# Mutating a minibinder against a heterokaryon incompatibility protein

Target, a heterokaryon incompatibility protein from Hypocreomycetidae: MKDTYVVGMWSSTFESSLLWKASRNGQIDGSPSIRPETYRAPTFSWASIDGQITAPTPTRENLLIEVVGFHLDHDSPDTTGLITGGYLDLKCRPGSFKMVVNYIGKLQQLFLEVDGAIVKSKHKKNWSAGVGVNLDVGQAQKSFDDENKAGSLYYVPTQKRTTAGVYLWYLLLVAEDETKTTFRRIGIAVTAEAEEIGLLSTVDKEVRTIRIV

Starting binder: GVDRDTVRVELDDPFDPNAVRILRVEYIGDDEYDVRQHFPDGTERARLDRAELRELADVLGVDLSGLR

This is the structural model for those sequences.
């Protein structure tokens, strides 16, 4: 298989390379990660934000998605020029969710709600009180309220990692419009708790090809 | 005492089962606490009053008894 470098990621491990995250730095005081006002890269790439990122070692184990295509637009015929657009077509089983936002002082607490239930294990005692959530850039409650009302938030089971225990990793997406076929990436989520994995299961959902821009 | 102005607790890191995050809480006077969570990839900080700190401890399932 020929390996191709795509906006900071190698095509041979493209699926797992999507599981990058912005480094945690004082979410309440403003994230050091920001989205540039001028387009720079598609949202599936870490090149789309300013800030430090963490990326796990890419692997092909236990993938729950398949990258079926991608395209980049450039400002010139020279493919080394500025990227002016692009997309990634992803074969996956997306599920819809609402983001529940709670504050303790200035600390933002984020919970996924699926089918009217907060996704949380009885045994989990951590800061998020549920599924681990990491946004690419900070997002205010009103923005989540708008997305919840529009039904535009989706999660995508992406990869099961077993090197240091069992983890299930998810992409978090927002739909571009009411057709729910084109999406932007807004973050990632992770859990190791069987109860949470069960509540987030999409095995009964149809496989779709979606587009991430 | 000085030993009870700061508490340090190890918590699970949701993104790495082999790592811990460190919750550090320091009483800084006048019903204020400096709260820091040290993750493998960064630190999150906030100032909370006693009531907010109690709520955070409940959410995290952490016992902060003994803290001033």
């Amino acid at each position: 298989m020929k390996d191709t470098y795509v906006v900071g990621m190698w095509s041979s491990t493209f699926e797992s390379s999507l599981l990058w995250k912005a480094s945690r730095n004082g979410q309440i005081d403003g994230s050091p990660s920001i989205r540039p006002e001028t387009y720079r890269a598609p949202t599936f790439s870490w090149a789309s934000i300013d800030g430090q990122i963490t990326a796990p070692t890419p692997t092909r184990e236990n993938l729950l998605i398949e990258v079926v295509g991608f395209h980049l637009d450039h400002d010139s015929p020279d493919t080394t020029g500025l990227i002016t657009g692009g997309y990634l077509d992803l074969k996956c089983r997306p599920g819809s969710f609402k983001m529940v936002v709670n504050y303790i002082g200035k600390l933002q607490q984020l919970f996924l709600e699926v089918d009217g239930a907060i996704v949380k294990s009885k045994h989990k005692k951590n800061w998020s009180a549920g599924v681990g959530v990491n946004l690419d850039v900070g997002q205010a409650q009103k923005s989540f309220d708008d997305e919840n009302k529009a039904g535009s938030l989706y999660y995508v089971p992406t990869q099961k990692r077993t090197t240091a225990g069992v983890y299930l990793w998810y992409l978090l997406l927002v739909a571009e419009d009411e057709t729910k076929t084109t999406f932007r990436r807004i973050g990632i989520a992770v859990t190791a708790e069987a109860e949470e994995i069960g509540l987030l299961s999409t095995v009964d959902k149809e496989v779709r090809t979606i587009r991430i821009v | 005492g000085v030993d009870r102005d700061t508490v340090r607790v190890e918590l699970d890191d949701p993104f790495d089962p082999n790592a811990v995050r460190i919750l550090r809480v320091e009483y800084i006077g006048d019903d204020e606490y400096d709260v820091r969570q040290h993750f493998p990839d960064g630190t999150e900080r906030a100032r909370l009053d006693r009531a907010e700190l109690r709520e955070l401890a409940d959410v995290l399932g952490v016992d902060l008894s003994g803290l001033r």

All structures and effects on binding described here were computed, and none was tested experimentally.

## Phenylalanine 39 to tyrosine, threonine 43 to isoleucine, leucine 48 to aspartate

According to the structural model, these mutations greatly decreased binding. Phe39 had rested against target Arg24, and Leu48 against target Ile104. A charge beside that hydrophobic isoleucine may have been costly, but no reliable pose emerged to check.

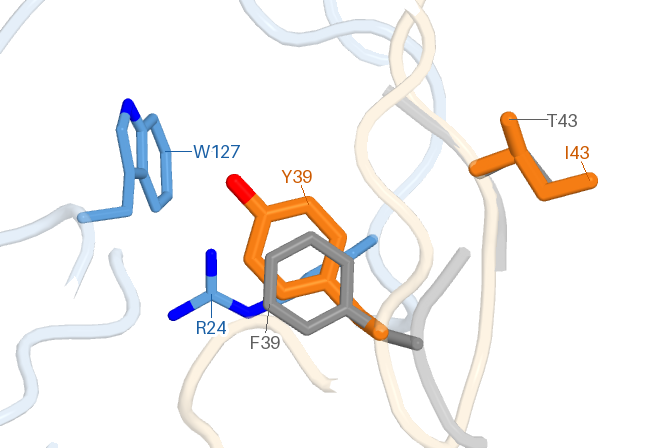
Phenylalanine 39 to tyrosine and threonine 43 to isoleucine, overlaid on the earlier pose (old side chains gray, new orange), with target Arg24 and Trp127 (blue). These views use one predicted model apiece and draw its polar contacts as dashes; only those that persist from model to model count as bonds in the text.

## Phenylalanine 15 to tryptophan, arginine 21 to isoleucine, threonine 43 to glutamine

With these mutations in place, predicted binding stayed about the same, and the starting design was retained. Trp15 occupied the same patch as phenylalanine, including target Trp169 and Val190. Ile21 gave up contact with target Trp127, perhaps offset by new backbone hydrogen bonds to target Arg24 and Lys125.

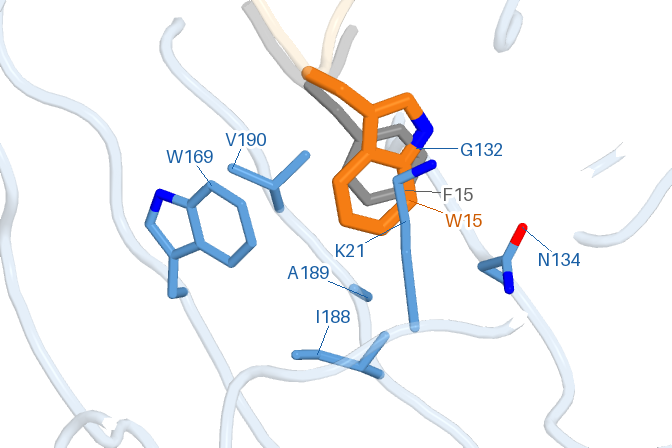
Phenylalanine 15 to tryptophan, with target Trp169, Ile188 and Val190.

## Asparagine 18 to methionine, glutamate 55 to valine, leucine 56 to methionine

This design was predicted to bind far more loosely than the start and could not be placed reliably. Helix residues Glu55 and Leu56 had both touched target Ile104. Valine, a poor helix former, may have disturbed that surface.

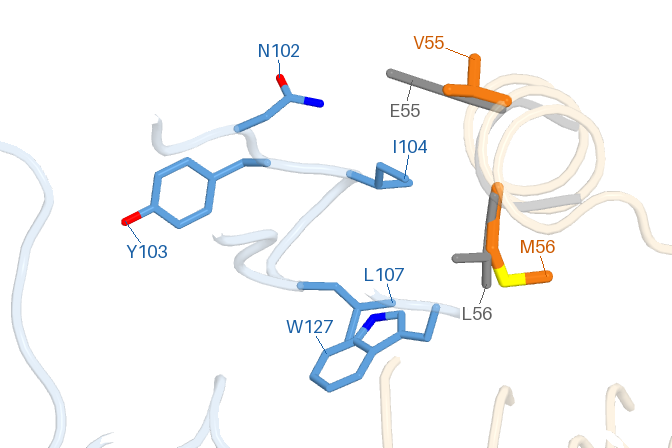
Leucine 56 to methionine and glutamate 55 to valine, overlaid on the earlier pose, with target Ile104 and Leu107.

## Proline 17 to alanine, asparagine 18 to leucine, glutamate 55 to tyrosine

This variant was a much worse predicted binder than the start, with an uncertain pose. Pro17 had lain against target Ala164 and Tyr167. Alanine may have slackened its loop, or bulky Tyr55 may have fitted poorly beside target Ile104.

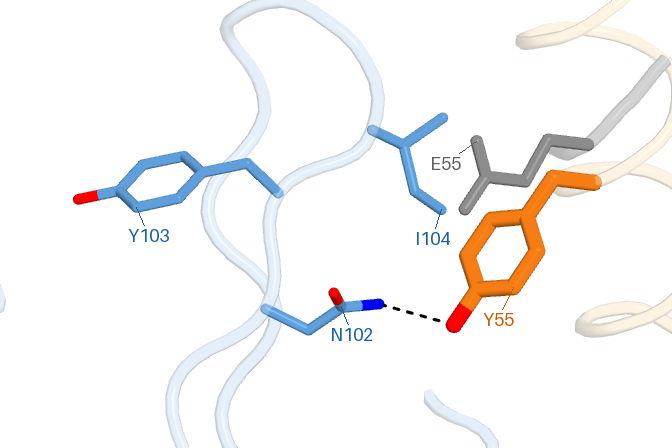
Glutamate 55 to tyrosine, with target Asn102, Tyr103 and Ile104.

## Glutamine 37 to leucine, glutamate 55 to glutamine, leucine 67 to isoleucine

By the model's reckoning, this was a far stronger binder, and it became the best design so far. On the third strand, Gln37 had made no lasting contact, whereas Leu37 met target Leu107 and Trp127. Gln55 stayed against target Ile104, and Ile67 remained outside the interface.

The binder also shifted, drawing Phe15 off target Lys21 and Gly132 and bringing Pro17 onto target Val190. Leucine's hydrophobic fit is a plausible explanation for the gain, although it was never tested alone.

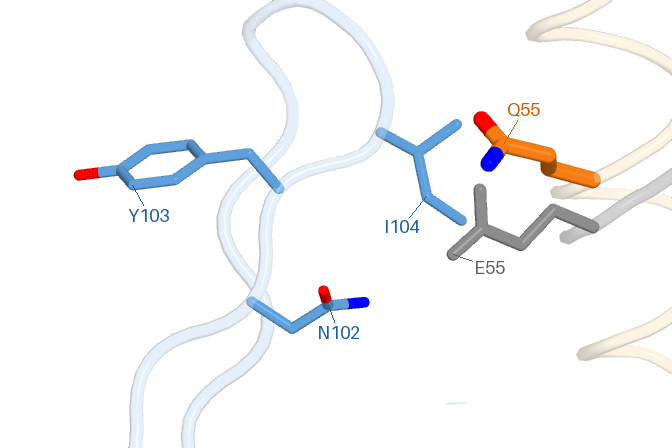
Glutamate 55 to glutamine, with target Asn102, Tyr103 and Ile104.

## Aspartate 5 to leucine, threonine 43 to serine, glycine 66 to arginine

These mutations tightened the modeled grip and were carried forward into a new best design so far. Local contacts did not explain why: positions 5 and 66 made no steady ones, and Ser43 kept a backbone hydrogen bond to target Asn25. Elsewhere, some contacts disappeared, while Asp16 gained a salt bridge to target Lys125, and Phe15 and Val20 gained backbone hydrogen bonds to target Tyr167 and Asn126, respectively.

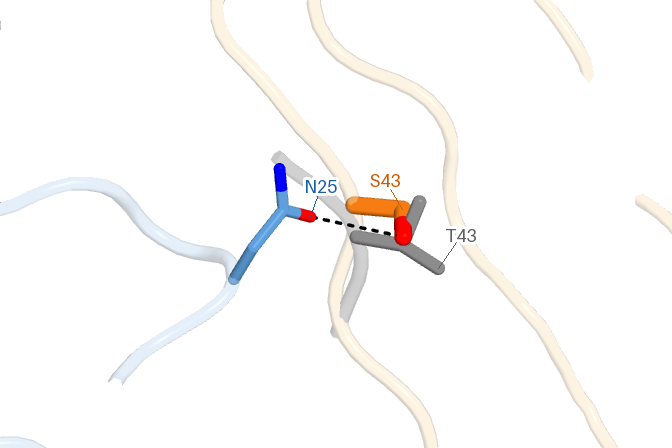
Threonine 43 to serine, with target Asn25.

## Leucine 11 to alanine, isoleucine 22 to valine, arginine 24 to glutamine

According to the structural model, these mutations left binding essentially unaffected, and they were not kept. Ala11 grazed target Asn126 as leucine had, and binder positions 22 and 24 stayed off the interface, so there was probably little to lose.

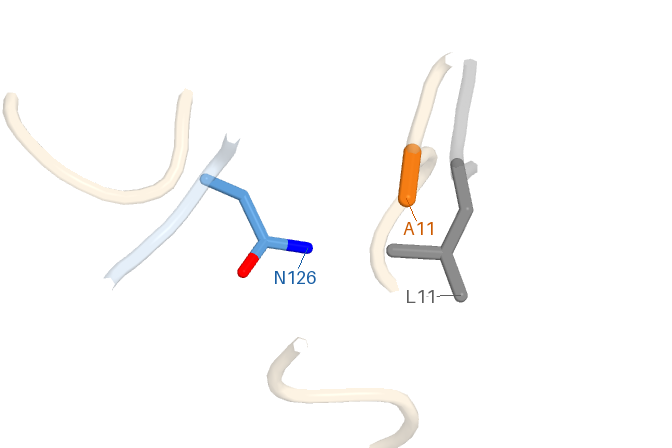
Leucine 11 to alanine, with target Asn126.

## Leucine 11 to methionine, valine 20 to leucine, glutamate 44 to glutamine

With these mutations, the binder was expected to bind far worse than the best design so far. Neutral Gln44 still touched target Arg24 but could not form glutamate's salt bridge. Leu20 lost the backbone hydrogen bond to target Asn126 and most contact with target Trp127, suggesting a poorly seated loop.

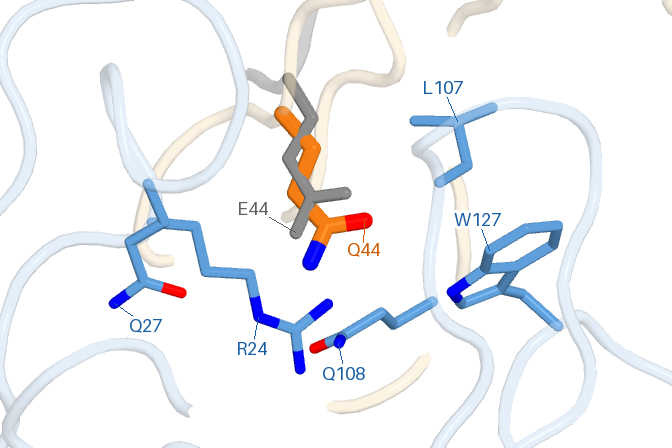
Glutamate 44 to glutamine, with target Arg24, Leu107 and Trp127.

## Aspartate 13 to proline, valine 20 to isoleucine, serine 43 to asparagine

Modeled binding was much looser than for the best design so far. Asn43 preserved the backbone bond to target Asn25, but the binder moved, and positions 13 and 16 both lost their salt bridges to target Lys125. Ile20 still met target Trp127 without bonding to target Asn126. Proline removed a charge and may also have distorted the loop.

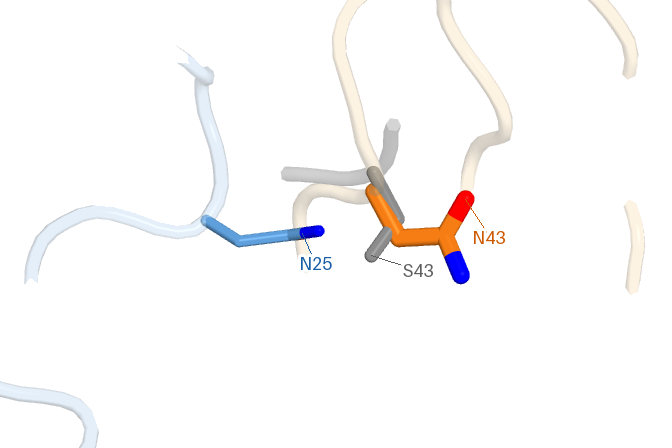
Serine 43 to asparagine, with target Asn25.

## Threonine 6 to glutamate, leucine 11 to alanine, isoleucine 22 to valine

This variant was predicted to be about as good as the best design so far, which stayed in place. Positions 6 and 22 made no lasting contact. Ala11 again brushed target Asn126, while Glu10 and Asp12 again gained hydrogen bonds to target Asn126 and Lys124, without evident benefit.

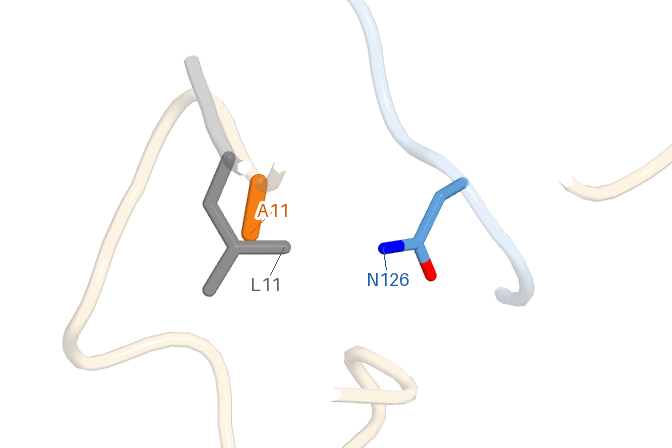
Leucine 11 to alanine, beside target Asn126.

## Leucine 37 to lysine, glutamate 52 to valine, valine 59 to alanine

By the model's reckoning, this binder was far weaker than the best design so far and had no dependable pose. Leu37 and Val59 had both covered target Trp127, also reaching target Leu107 and Ile104, respectively. Charged lysine and small alanine probably suited this hydrophobic surface poorly.

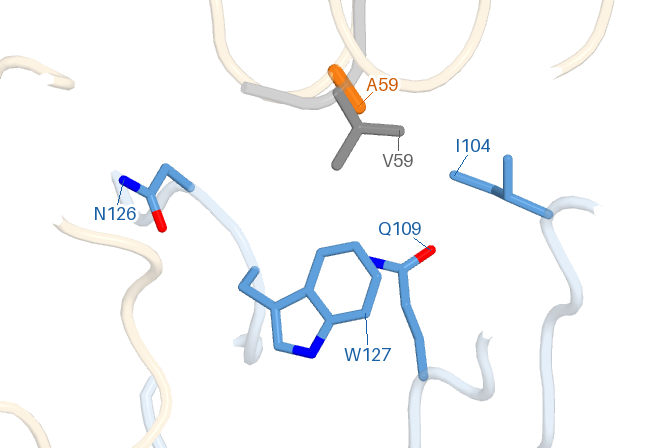
Valine 59 to alanine, overlaid on the earlier pose, with target Ile104 and Trp127.

## Glutamate 44 to aspartate, leucine 48 to methionine, leucine 60 to isoleucine

These mutations greatly loosened the predicted grip of the best design so far. Asp44 kept its charge but lost the salt bridge to target Arg24, plausibly because it was too short. Met48 held target Leu107 but released target Ile104, and Ile60 only skimmed target Asn126. Each conservative swap thus gave up some contact.

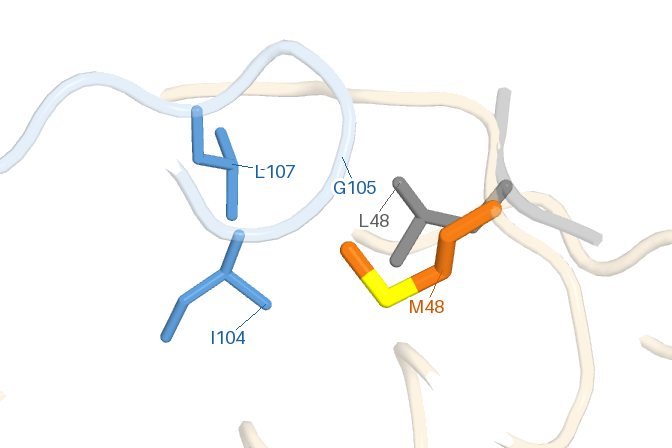
Leucine 48 to methionine, with target Ile104, Gly105 and Leu107.

## Phenylalanine 15 to valine, alanine 19 to tyrosine, glutamate 52 to asparagine

According to the structural model, binding was about unchanged, and these mutations were not adopted. Val15 lost the backbone bond to target Tyr167, Tyr19 remained peripheral, and position 52 traded target Gly105 for Ile104. Asp16 lost its salt bridge, but new hydrogen bonds to target Ser128 and Val133 may have compensated.

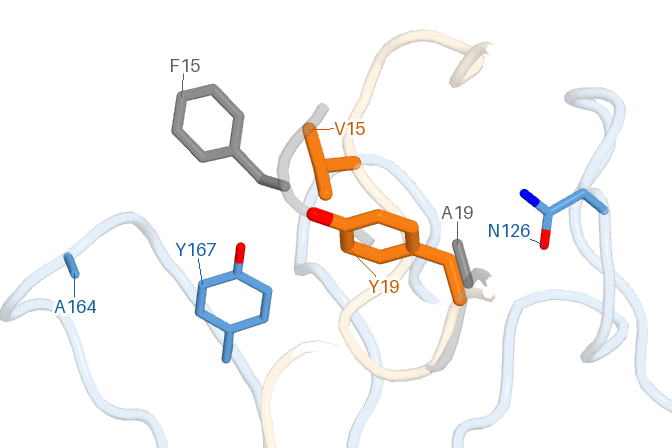
Phenylalanine 15 to valine and alanine 19 to tyrosine, with target Asn126, Ala164 and Tyr167.

## Phenylalanine 39 to leucine, glutamate 52 to glutamine, valine 59 to histidine

With these mutations in place, computed binding fell far below that of the best design so far. Leu39 no longer reached target Trp127, and His59 exchanged packing against target Ile104 for a hydrogen bond to target Gln109. Gln52 stayed on target Gly105. Lost hydrophobic coverage may have outweighed the new bond, though loop contacts changed too.

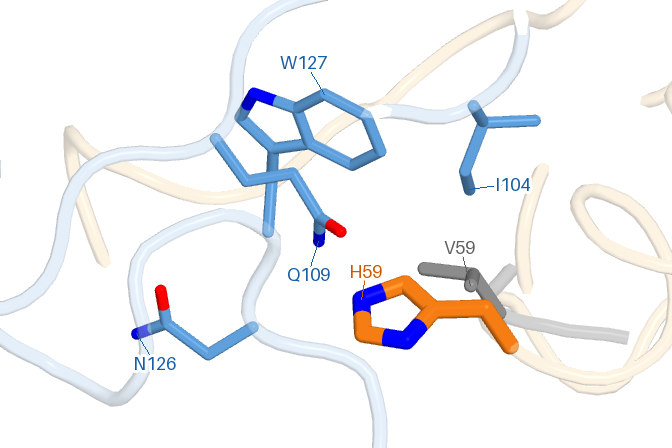
Valine 59 to histidine, with target Ile104, Gln109 and Trp127.

## Leucine 11 to methionine, valine 20 to threonine, arginine 45 to isoleucine

This design was predicted to bind much more loosely than the best design so far. In a shifted pose, Met11 reached target Asn126 and Trp127, Thr20 lost both, and Ile45 made only glancing contacts. Threonine resembles valine in shape, so its polarity may have been the difficulty.

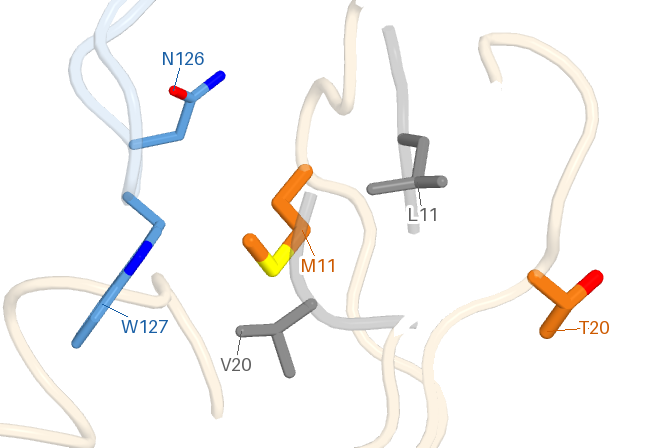
Leucine 11 to methionine and valine 20 to threonine, with target Asn126 and Trp127 and the old binder overlaid on the new pose.

## The final design and what the predictions favor

The best design overall combined glutamine 37 to leucine, glutamate 55 to glutamine and leucine 67 to isoleucine with aspartate 5 to leucine, threonine 43 to serine and glycine 66 to arginine. It was predicted to bind far better than the start, through a confidently modeled interface.

Final binder: GVDRLTVRVELDDPFDPNAVRILRVEYIGDDEYDVRLHFPDGSERARLDRAELRQLADVLGVDLSRIR

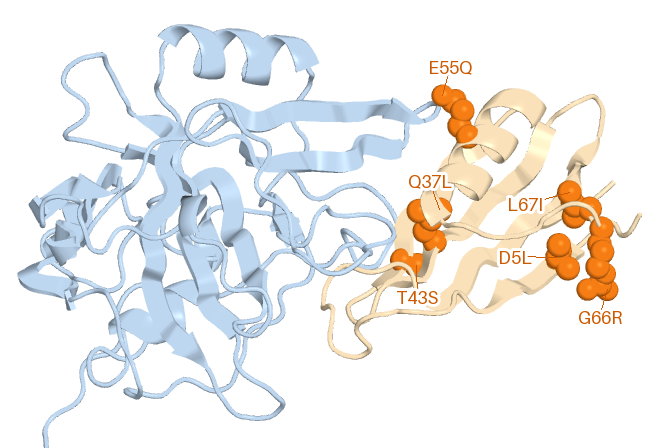
The final complex, with the target pale blue, the binder pale orange and mutated side chains as orange spheres.

The predictions favored hydrophobic side chains at binder positions 37, 39, 48, 56 and 59, together covering target Ile104, Leu107 and Trp127. Around them, acidic residues met basic ones: Asp41 and Glu44 paired with target Arg24, Asp41 also with target Lys21, and Asp13 and Asp16 with target Lys125. Valine was favored at binder position 20, while positions 11 and 15 tolerated smaller residues.

The predictions disfavored designs that put charge at binder positions 37 or 48, shortened or neutralized Glu44, or replaced Val20, Phe39 or Val59. Because mutations always came in groups, each of these preferences remains an inference.